Target, MIP18 family-like domain-containing protein: MTENTEDVVLEALRGVIDPEIGLNVVELGLIRDLEVENGHTKITMILTTPFCPYGPAMIEQVRRTADEASGGTTEVEIGTELWDPSMMEEGAGGDWGLF

Starting antibody Fv, numbered sequentially along each chain: VH: QVQLQESGAGLVKPSETLSLTCGVAGGSSSKALWSWIRQPPGKGLEWIGEIYGSDDTNYNPSLKSRVTISVDTSKSQFSLKLSSVTAADTAVYYCARFESDRFERESTQYWGQGTLVTVSS VL: DIQMTQSPSILSASVGDRVTITCRASQSIYTFLAWYQQKPGKAPTLVIYDASSRASGVPSRFSGTESGTEFTLTISSLQPDDFATYYCQQYSSDPSTFGQGTKLEIK

Computed backbone of the complex, before any changes:
């Protein structure tokens, strides 16, 4: 049951776009961990750069989107990993990332 | 290596417009977050505002009615205009690039050396 | 606006001392906090970003930690080059704001 909810939340997060890059937070690999327990979702998220001007807005959008998808409450935590293009889903950087 | 250099008049009369330019050398082609920060003599730092790319501006609400930040990509420059200045606007003004290059493994920041602007009759 | 309350305002210490400087945010800023060192007549230089990550070239004696809305810069064994003014900066919410500064002086 929690596995289904986690998958539902994760797929919903594909609707959250990084406005700087134009790719969603899931395909960019920004969602580092996602757990749902007792109607509460805990998400570990990172940003592509430390001083991203859209970071705060994206975090709030992730929180709201997860609330809506799970029907519960959500806590977003900021991870310490430094983002790297290898964290992206295969094919995600086709048009953007000639990394 | 990105290098930033502030330029502009060091003395501005009250009620006039303070105008500074930040020249950018050695930058990459990536979009960046370009910022202005000021520091009154002997006091702390105050964020004035920023521009991302060429048109995405964000200003300190305390200054918003008087501030314009713009970019001239053909000259590799961005600028600050602060209208209707008073003595309270006397400060060292810094330009800076806060956003890291995504292709670097560690964060770096670039600041200009700072330029003093004195508002005096 | 998020208020950053920095303490102490002045800190007197000797070479070799362990020192701590604290910033408290008036609301959650996640880990979006930087620490800067500034020497007279110079621009600030980044020491710590994202609450705990050292900037390039910063000695390992500098460290940052976070607990809730309280952020701490620690210098584990103070060196002569470390006497300066230190500022924290939040970049979680606009406008970005700085603490009032801590002047670290020779005792």
């Amino acid at each position: 049951m929690t596995e289904n909810t986690e998958d539902v939340v994760l797929e919903a997060l594909r609707g959250v776009i990084d406005p700087e890059i134009g790719l969603n937070v899931v395909e960019l690999g920004l969602i580092r961990d996602l757990e749902v327990e007792n109607g509460h979702t805990k998400i570990t998220m990172i940003l592509t750069t430390p001083f991203c001007p859209y970071g705060p807005a994206m975090i709030e959008q992730v929180r709201r989107t997860a609330d809506e998808a799970s029907g519960g409450t959500t806590e977003v935590e900021i991870g310490t990993e430094l983002w790297d293009p290898s964290m992206m889903e295969e094919g995600a950087g086709g048009d953007w990332g000639l990394f | 290596q990105v290098q930033l250099q502030e330029s502009g008049a060091g003395l501005v009369k009250p009620s006039e417009t303070l105008s500074l330019t930040c020249g950018v050398a050695g930058g990459s082609s990536s979009k960046a977050l370009w910022s202005w920060i000021r520091q009154p003599p002997g006091k702390g730092l105050e964020w004035i505002g920023e521009i991302y790319g060429s048109d995405d501006t964000n200003y300190n609400p305390s200054l918003k009615s008087r501030v314009t930040i713009s970019v001239d990509t053909s000259k590799s420059q961005f600028s600050l205009k602060l209208s209707s200045v008073t003595a309270a606007d006397t400060a060292v003004y810094y330009c800076a690039r806060f956003e890291s290059d995504r292709f670097e493994r560690e964060s770096t920041q670039y600041w200009g050396q700072g330029t003093l602007v004195t508002v005096s009759s | 606006d998020i208020q950053m309350t920095q303490s102490p305002s002045i800190l007197s210490a000797s070479v070799g001392d362990r020192v701590t400087i604290t910033c408290r945010a008036s609301q959650s800023i996640y880990t979006f906090l930087a620490w800067y060192q500034q020497k007279p007549g110079k621009a600030p230089t980044l020491v710590i970003y994202d609450a705990s990550s050292r900037a390039s070239g910063v000695p390992s004696r500098f460290s940052g930690t976070e607990s809730g809305t309280e952020f701490t810069l620690t210098i584990s064994s103070l060196q002569p080059d470390d006497f300066a003014t230190y500022y924290c900066q939040q970049y979680s919410s606009d406008p970005s704001t700085f603490g009032q500064g801590t002047k670290l002086e020779i005792k």

All structures and binding effects described here were predicted by computation, and none was measured.

## Trial 1

Given VH Tyr52Asn/Glu106Leu and VL Tyr30Met, binding was expected to be greatly diminished. In the starting design, VH Tyr52 hydrogen-bonded to target Glu20 and lay against target Pro53 and Tyr54. VL Tyr30 covered target Ile59 and Ile78, while VH Glu106 had no steady partner. The variant could not be placed reliably on the target. Losing both aromatic rings was a plausible cause, though no mutation was isolated. The starting design remained the incumbent.

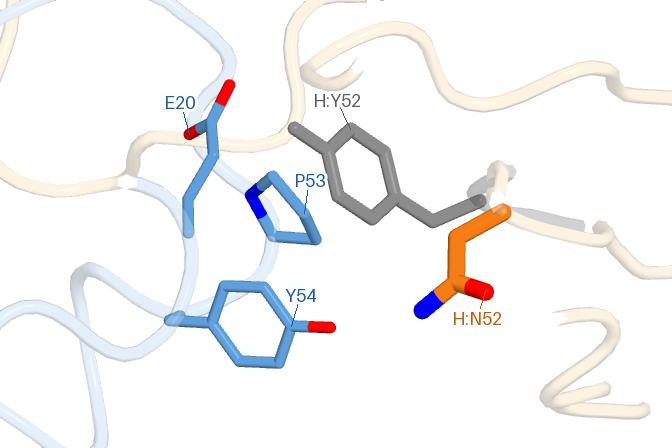
VH Tyr52Asn overlaid on the incumbent's pose, with the old side chain gray, the new one orange, and target Glu20, Pro53 and Tyr54 blue. Dashes in these pictures mark polar contacts in a single prediction; the text counts only contacts that most of the models share.

## Trial 2

Following VH Glu99Phe/Glu106Asp and VL Asp50Gly, the modelled complex was far less stable. VH Glu99 had hydrogen-bonded to target Thr49 while sitting near the like charge of target Glu20. VL Asp50 had only grazed target Pro50, and VH Glu106 had made no lasting contact. Any relief of repulsion was apparently outweighed, but without a dependable pose the cause stayed open.

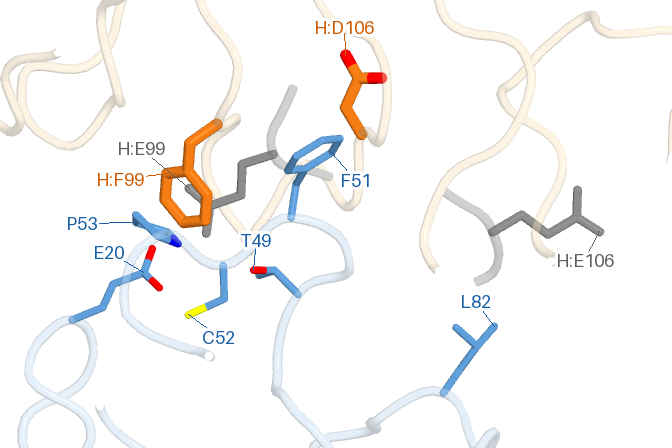
VH Glu99Phe/Glu106Asp with target Glu20, Thr49, Phe51 and Leu82.

## Trial 3

VL Phe32Trp sent predicted binding sharply down against the incumbent. This CDR-L1 phenylalanine had rested on a hydrophobic patch formed by target Leu47, Ile59 and Ile78. With tryptophan, no convincing arrangement emerged, suggesting that the larger ring did not fit the available space.

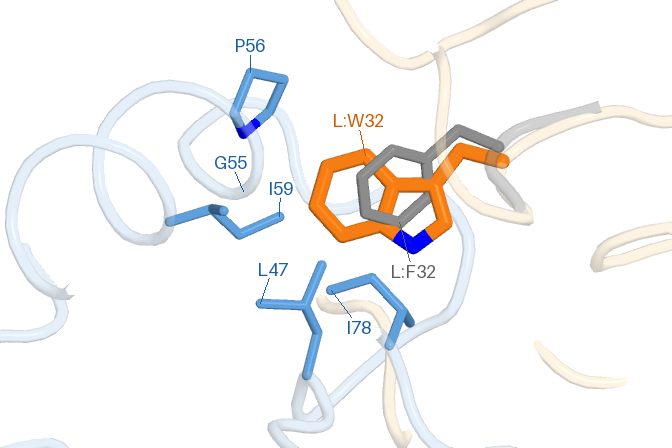
VL Phe32Trp overlaid on the incumbent's pose, with target Leu47, Ile59 and Ile78.

## Trial 4

Given VL Tyr91Met, much weaker binding was expected. The CDR-L3 tyrosine had leaned against target Phe51, and the variant's placement was uncertain. Methionine is hydrophobic but flexible, so the loss suggested that target Phe51 needed a flat, rigid partner here.

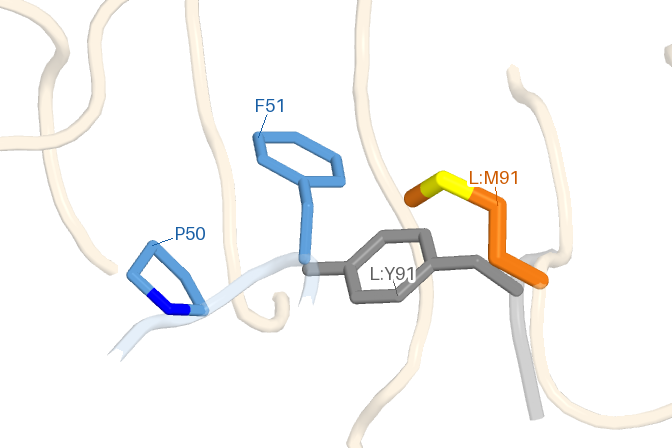
VL Tyr91Met with target Pro50 and Phe51.

## Trial 5

Following VH Tyr52Phe/Arg102Leu and VL Tyr30Asp, the computed complex was much less stable and had no well-defined pose. VH Arg102 had formed a salt bridge with target Glu20 and a hydrogen bond to target Thr48, neither possible for a leucine side chain. VH Phe52 lacked a hydroxyl to offer target Glu20, and VL Asp30 put charge where a ring had met the target's isoleucines. Any of these could have contributed.

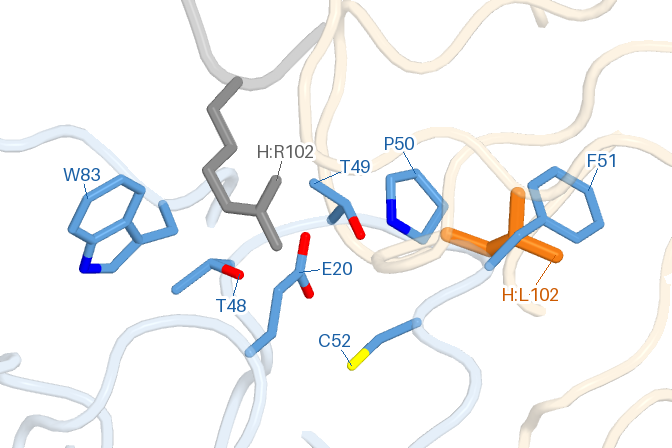
VH Arg102Leu overlaid on the incumbent's pose, with target Glu20, Thr48, Thr49 and Trp83.

## Trial 6

VH Phe103Tyr with VL Tyr91Met left predicted binding far below the incumbent's. The original residues had contacted target Phe99 and Phe51, respectively, and the variant gave no trustworthy contacts. Since VL Tyr91Met had already fared very poorly alone, this said little about the added hydroxyl at VH 103.

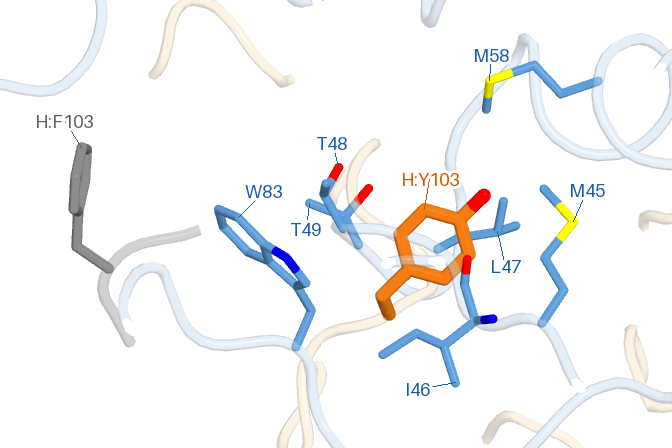
VH Phe103Tyr overlaid on the incumbent's pose, with target Leu47, Thr48, Thr49 and Trp83.

## Trial 7

Given VH Tyr52Asn and VL Asp50Glu, expected binding was again greatly diminished, with no reliable placement. Asparagine was probably too small to replace the tyrosine against target Glu20, Pro53 and Tyr54. However, the longer acid at VL 50, previously just brushing target Pro50, could also have been responsible.

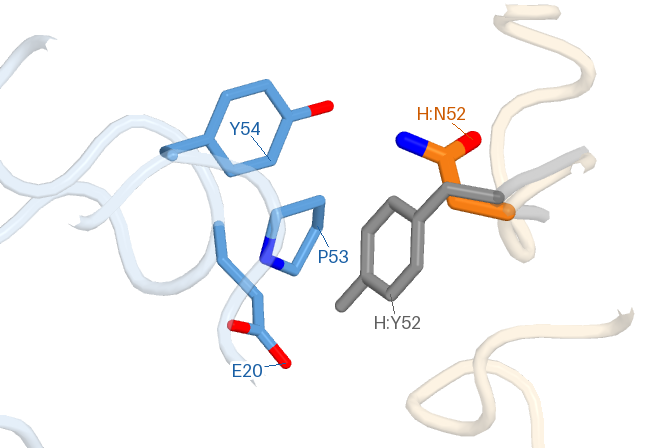
VH Tyr52Asn overlaid on the incumbent's pose, with target Glu20, Pro53 and Tyr54.

## Trial 8

Following VL Ser92Tyr, the modelled complex was far more stable. Serine had scarcely reached target Pro56, whereas tyrosine settled against this helical residue. Aromatic faces pair well with proline rings, which probably explained the gain. Elsewhere, VH Arg102 picked up target Ile21, VH Phe103 reached target Trp96, and VL Leu46 met target Phe51. This variant became the incumbent.

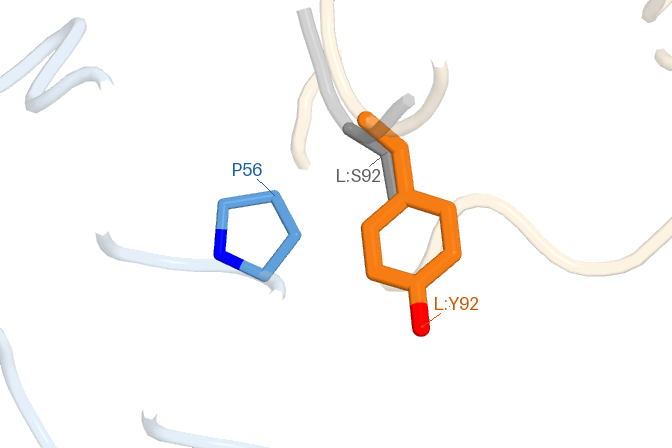
VL Ser92Tyr with target Pro56.

## Trial 9

VH Arg102Ile/Phe103Glu brought predicted binding steeply down from the new incumbent. Besides its salt bridge and hydrogen bond, the arginine had lain along target Ile21, Thr49 and Trp83. The phenylalanine had touched target Pro85 and Trp96. No credible pose remained, perhaps because CDR-H3 lost a positive charge beside target Glu20 and gained a negative one facing nonpolar rings.

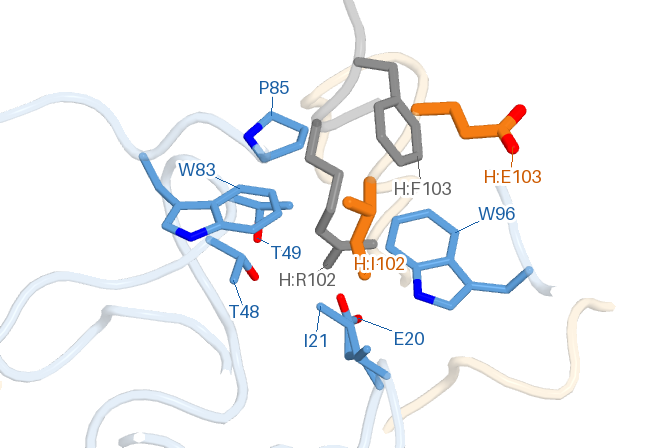
VH Arg102Ile/Phe103Glu with target Glu20, Ile21, Trp83, Pro85 and Trp96.

## Trial 10

Given VH Trp34Tyr/Asp56Glu/Arg105Gln, binding was expected to improve. At VH 105, a salt bridge with target Asp84 gave way to hydrogen bonds with the backbone of target Thr48 and Trp83, plus contact with target Leu82. VH Glu56 preserved the hydrogen bond to target Tyr54, and VH 34 had no steady contact before or after.

VH Ser100 also gained a hydrogen bond to the backbone of target Pro50. VH Glu99 no longer sat near target Glu20, and VH Leu33 lost target Pro53. Glutamine's amide, well suited to pairing with backbone, offered a likely explanation but was not tested alone. All three mutations were carried forward.

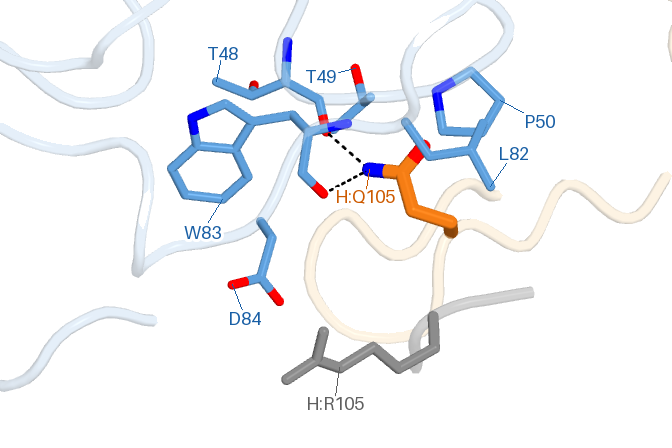
VH Arg105Gln with target Thr48, Leu82, Trp83 and Asp84.

## Trial 11

Following VH Ser107Tyr/Gln109Val and VL Tyr91Ile, the computed complex was less stable. VH Tyr107 pressed against target Phe51 and Pro53, where serine had made little contact. VH Val109 lost the glutamine's contact with target Phe51, while VL Ile91 still reached that ring. The pose shifted, breaking the hydrogen bonds from VH Tyr52 to target Glu20 and from VH Glu56 to target Tyr54. The added packing apparently did not repay those losses.

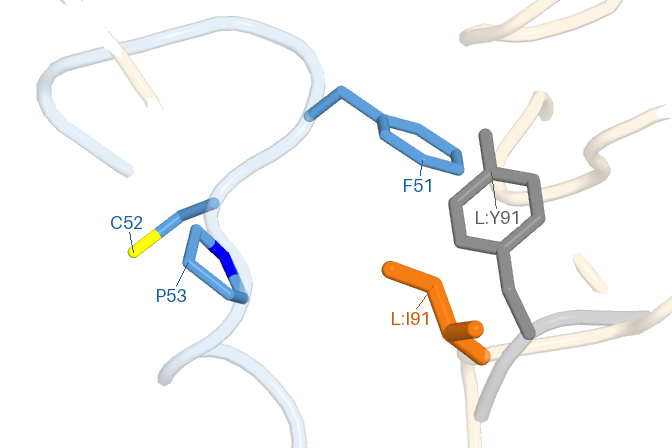
VL Tyr91Ile with target Phe51, Cys52 and Pro53.

## Trial 12

VH Phe98Ile with VL Tyr92Phe moved predicted binding up against the incumbent. Each position kept its partner, target Phe51 and Pro56 respectively, suggesting that the hydroxyl at VL 92 was dispensable. VH Glu56 added packing against target Tyr54, but hydrogen bonds were lost from VH Arg102 to target Thr48 and from VH Gln105 to target Trp83. The contacts did not clearly explain the gain. Both mutations entered the incumbent.

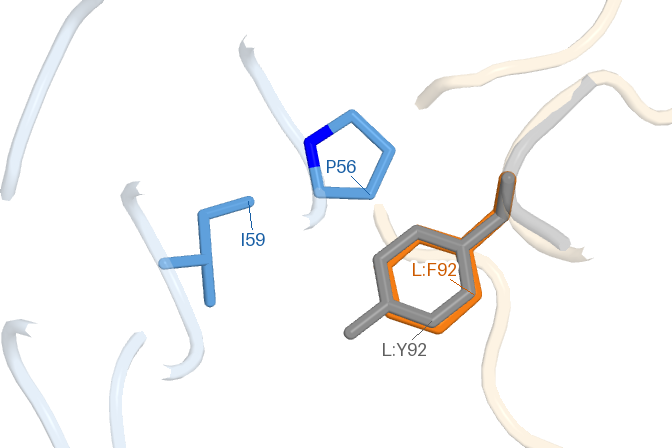
VL Tyr92Phe with target Pro56 and Ile59.

## Trial 13

Given VH Arg102Leu and VL Tyr91Ser, far weaker binding was expected. VH Leu102 kept target Ile21 and met target Thr49, but gave up target Thr48 and Trp83. VL Ser91 lost target Phe51 and only skimmed target Pro56. The hydrogen bonds from VH Ser100 and Gln105 to the target backbone also disappeared. Either shorter side chain could have loosened the grip on the target's loops.

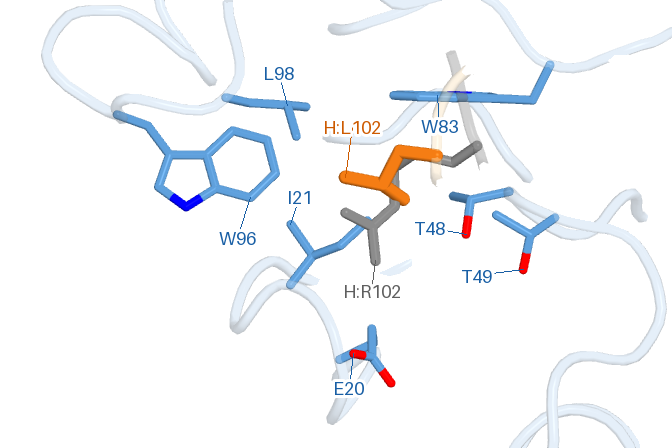
VH Arg102Leu with target Ile21, Thr48, Thr49 and Trp83.

## Trial 14

Following VL Phe92Val, the modelled complex was less stable. Valine still contacted target Pro56, but VL Tyr30 lost target Val76. Taken with serine, tyrosine and phenylalanine at this position, the result suggested that a broad ring covered the proline better than a small side chain, even a hydrophobic one.

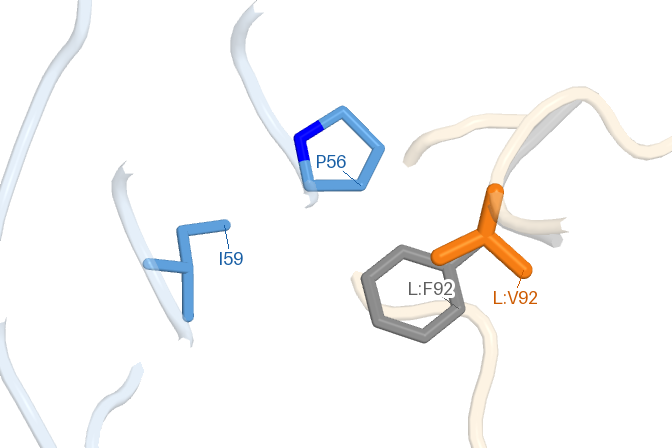
VL Phe92Val with target Pro56 and Ile59.

## Trial 15

VH Ser100Leu/Gln105Met with VL Gln89Leu put predicted binding far below the incumbent's. VH Leu100 lost the serine's bond to the backbone of target Pro50, instead touching target Thr49 and Phe51 and bonding to the former through its own backbone. VH Met105 lost the bond to target Thr48 and hardly reached target Leu82. VL 89 lost its faint contact with target Phe51, and VL Asp50 its hydrogen bond to that residue's backbone. Nonpolar contact seemed a poor substitute for this polar network.

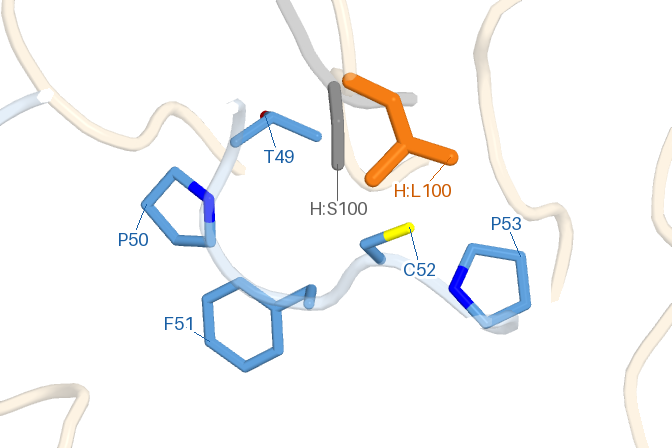
VH Ser100Leu with target Thr49, Pro50 and Phe51.

## Overall best

The trial 12 design ranked best, carrying VH Trp34Tyr/Asp56Glu/Phe98Ile/Arg105Gln and VL Ser92Phe. Its interface was modelled with confidence, and its predicted binding was far better than the starting design's.

Final sequence: VH: QVQLQESGAGLVKPSETLSLTCGVAGGSSSKALYSWIRQPPGKGLEWIGEIYGSDETNYNPSLKSRVTISVDTSKSQFSLKLSSVTAADTAVYYCARIESDRFEQESTQYWGQGTLVTVSS VL: DIQMTQSPSILSASVGDRVTITCRASQSIYTFLAWYQQKPGKAPTLVIYDASSRASGVPSRFSGTESGTEFTLTISSLQPDDFATYYCQQYFSDPSTFGQGTKLEIK

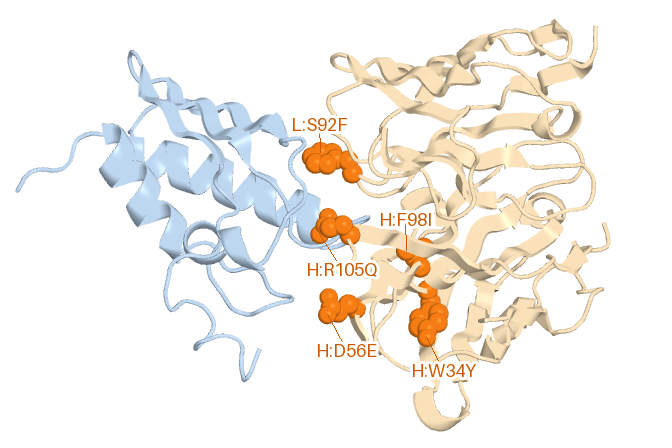
The final complex, with the target pale blue, the binder pale orange, and side chains differing from the start as orange spheres.

## What the predictions favored

The predictions favored VL aromatics on the target's nonpolar surface: Tyr30 and Phe32 around target Ile59, Tyr91 and Tyr49 against target Phe51, and phenylalanine or tyrosine at VL 92 over target Pro56. Single mutations supported the choices at VL 32, 91 and 92, arguing against tryptophan, methionine and small side chains, respectively.

Evidence for VH came only from combined mutations. It favored Tyr52 bonding to target Glu20, an acid at VH 56 for target Tyr54, and Arg102 lying along target Ile21, Thr48 and Trp83. Hydrophobic residues suited VH 98, against target Phe51, and VH 103, against target Pro85 and Phe99. The backbone of the target's Thr48 to Phe51 loop was best served by polar side chains at VH Ser100, VH Gln105 and VL Asp50. Variants that traded these hydrogen bonds for hydrophobic bulk, or replaced interface rings with acids, were predicted to bind much more weakly.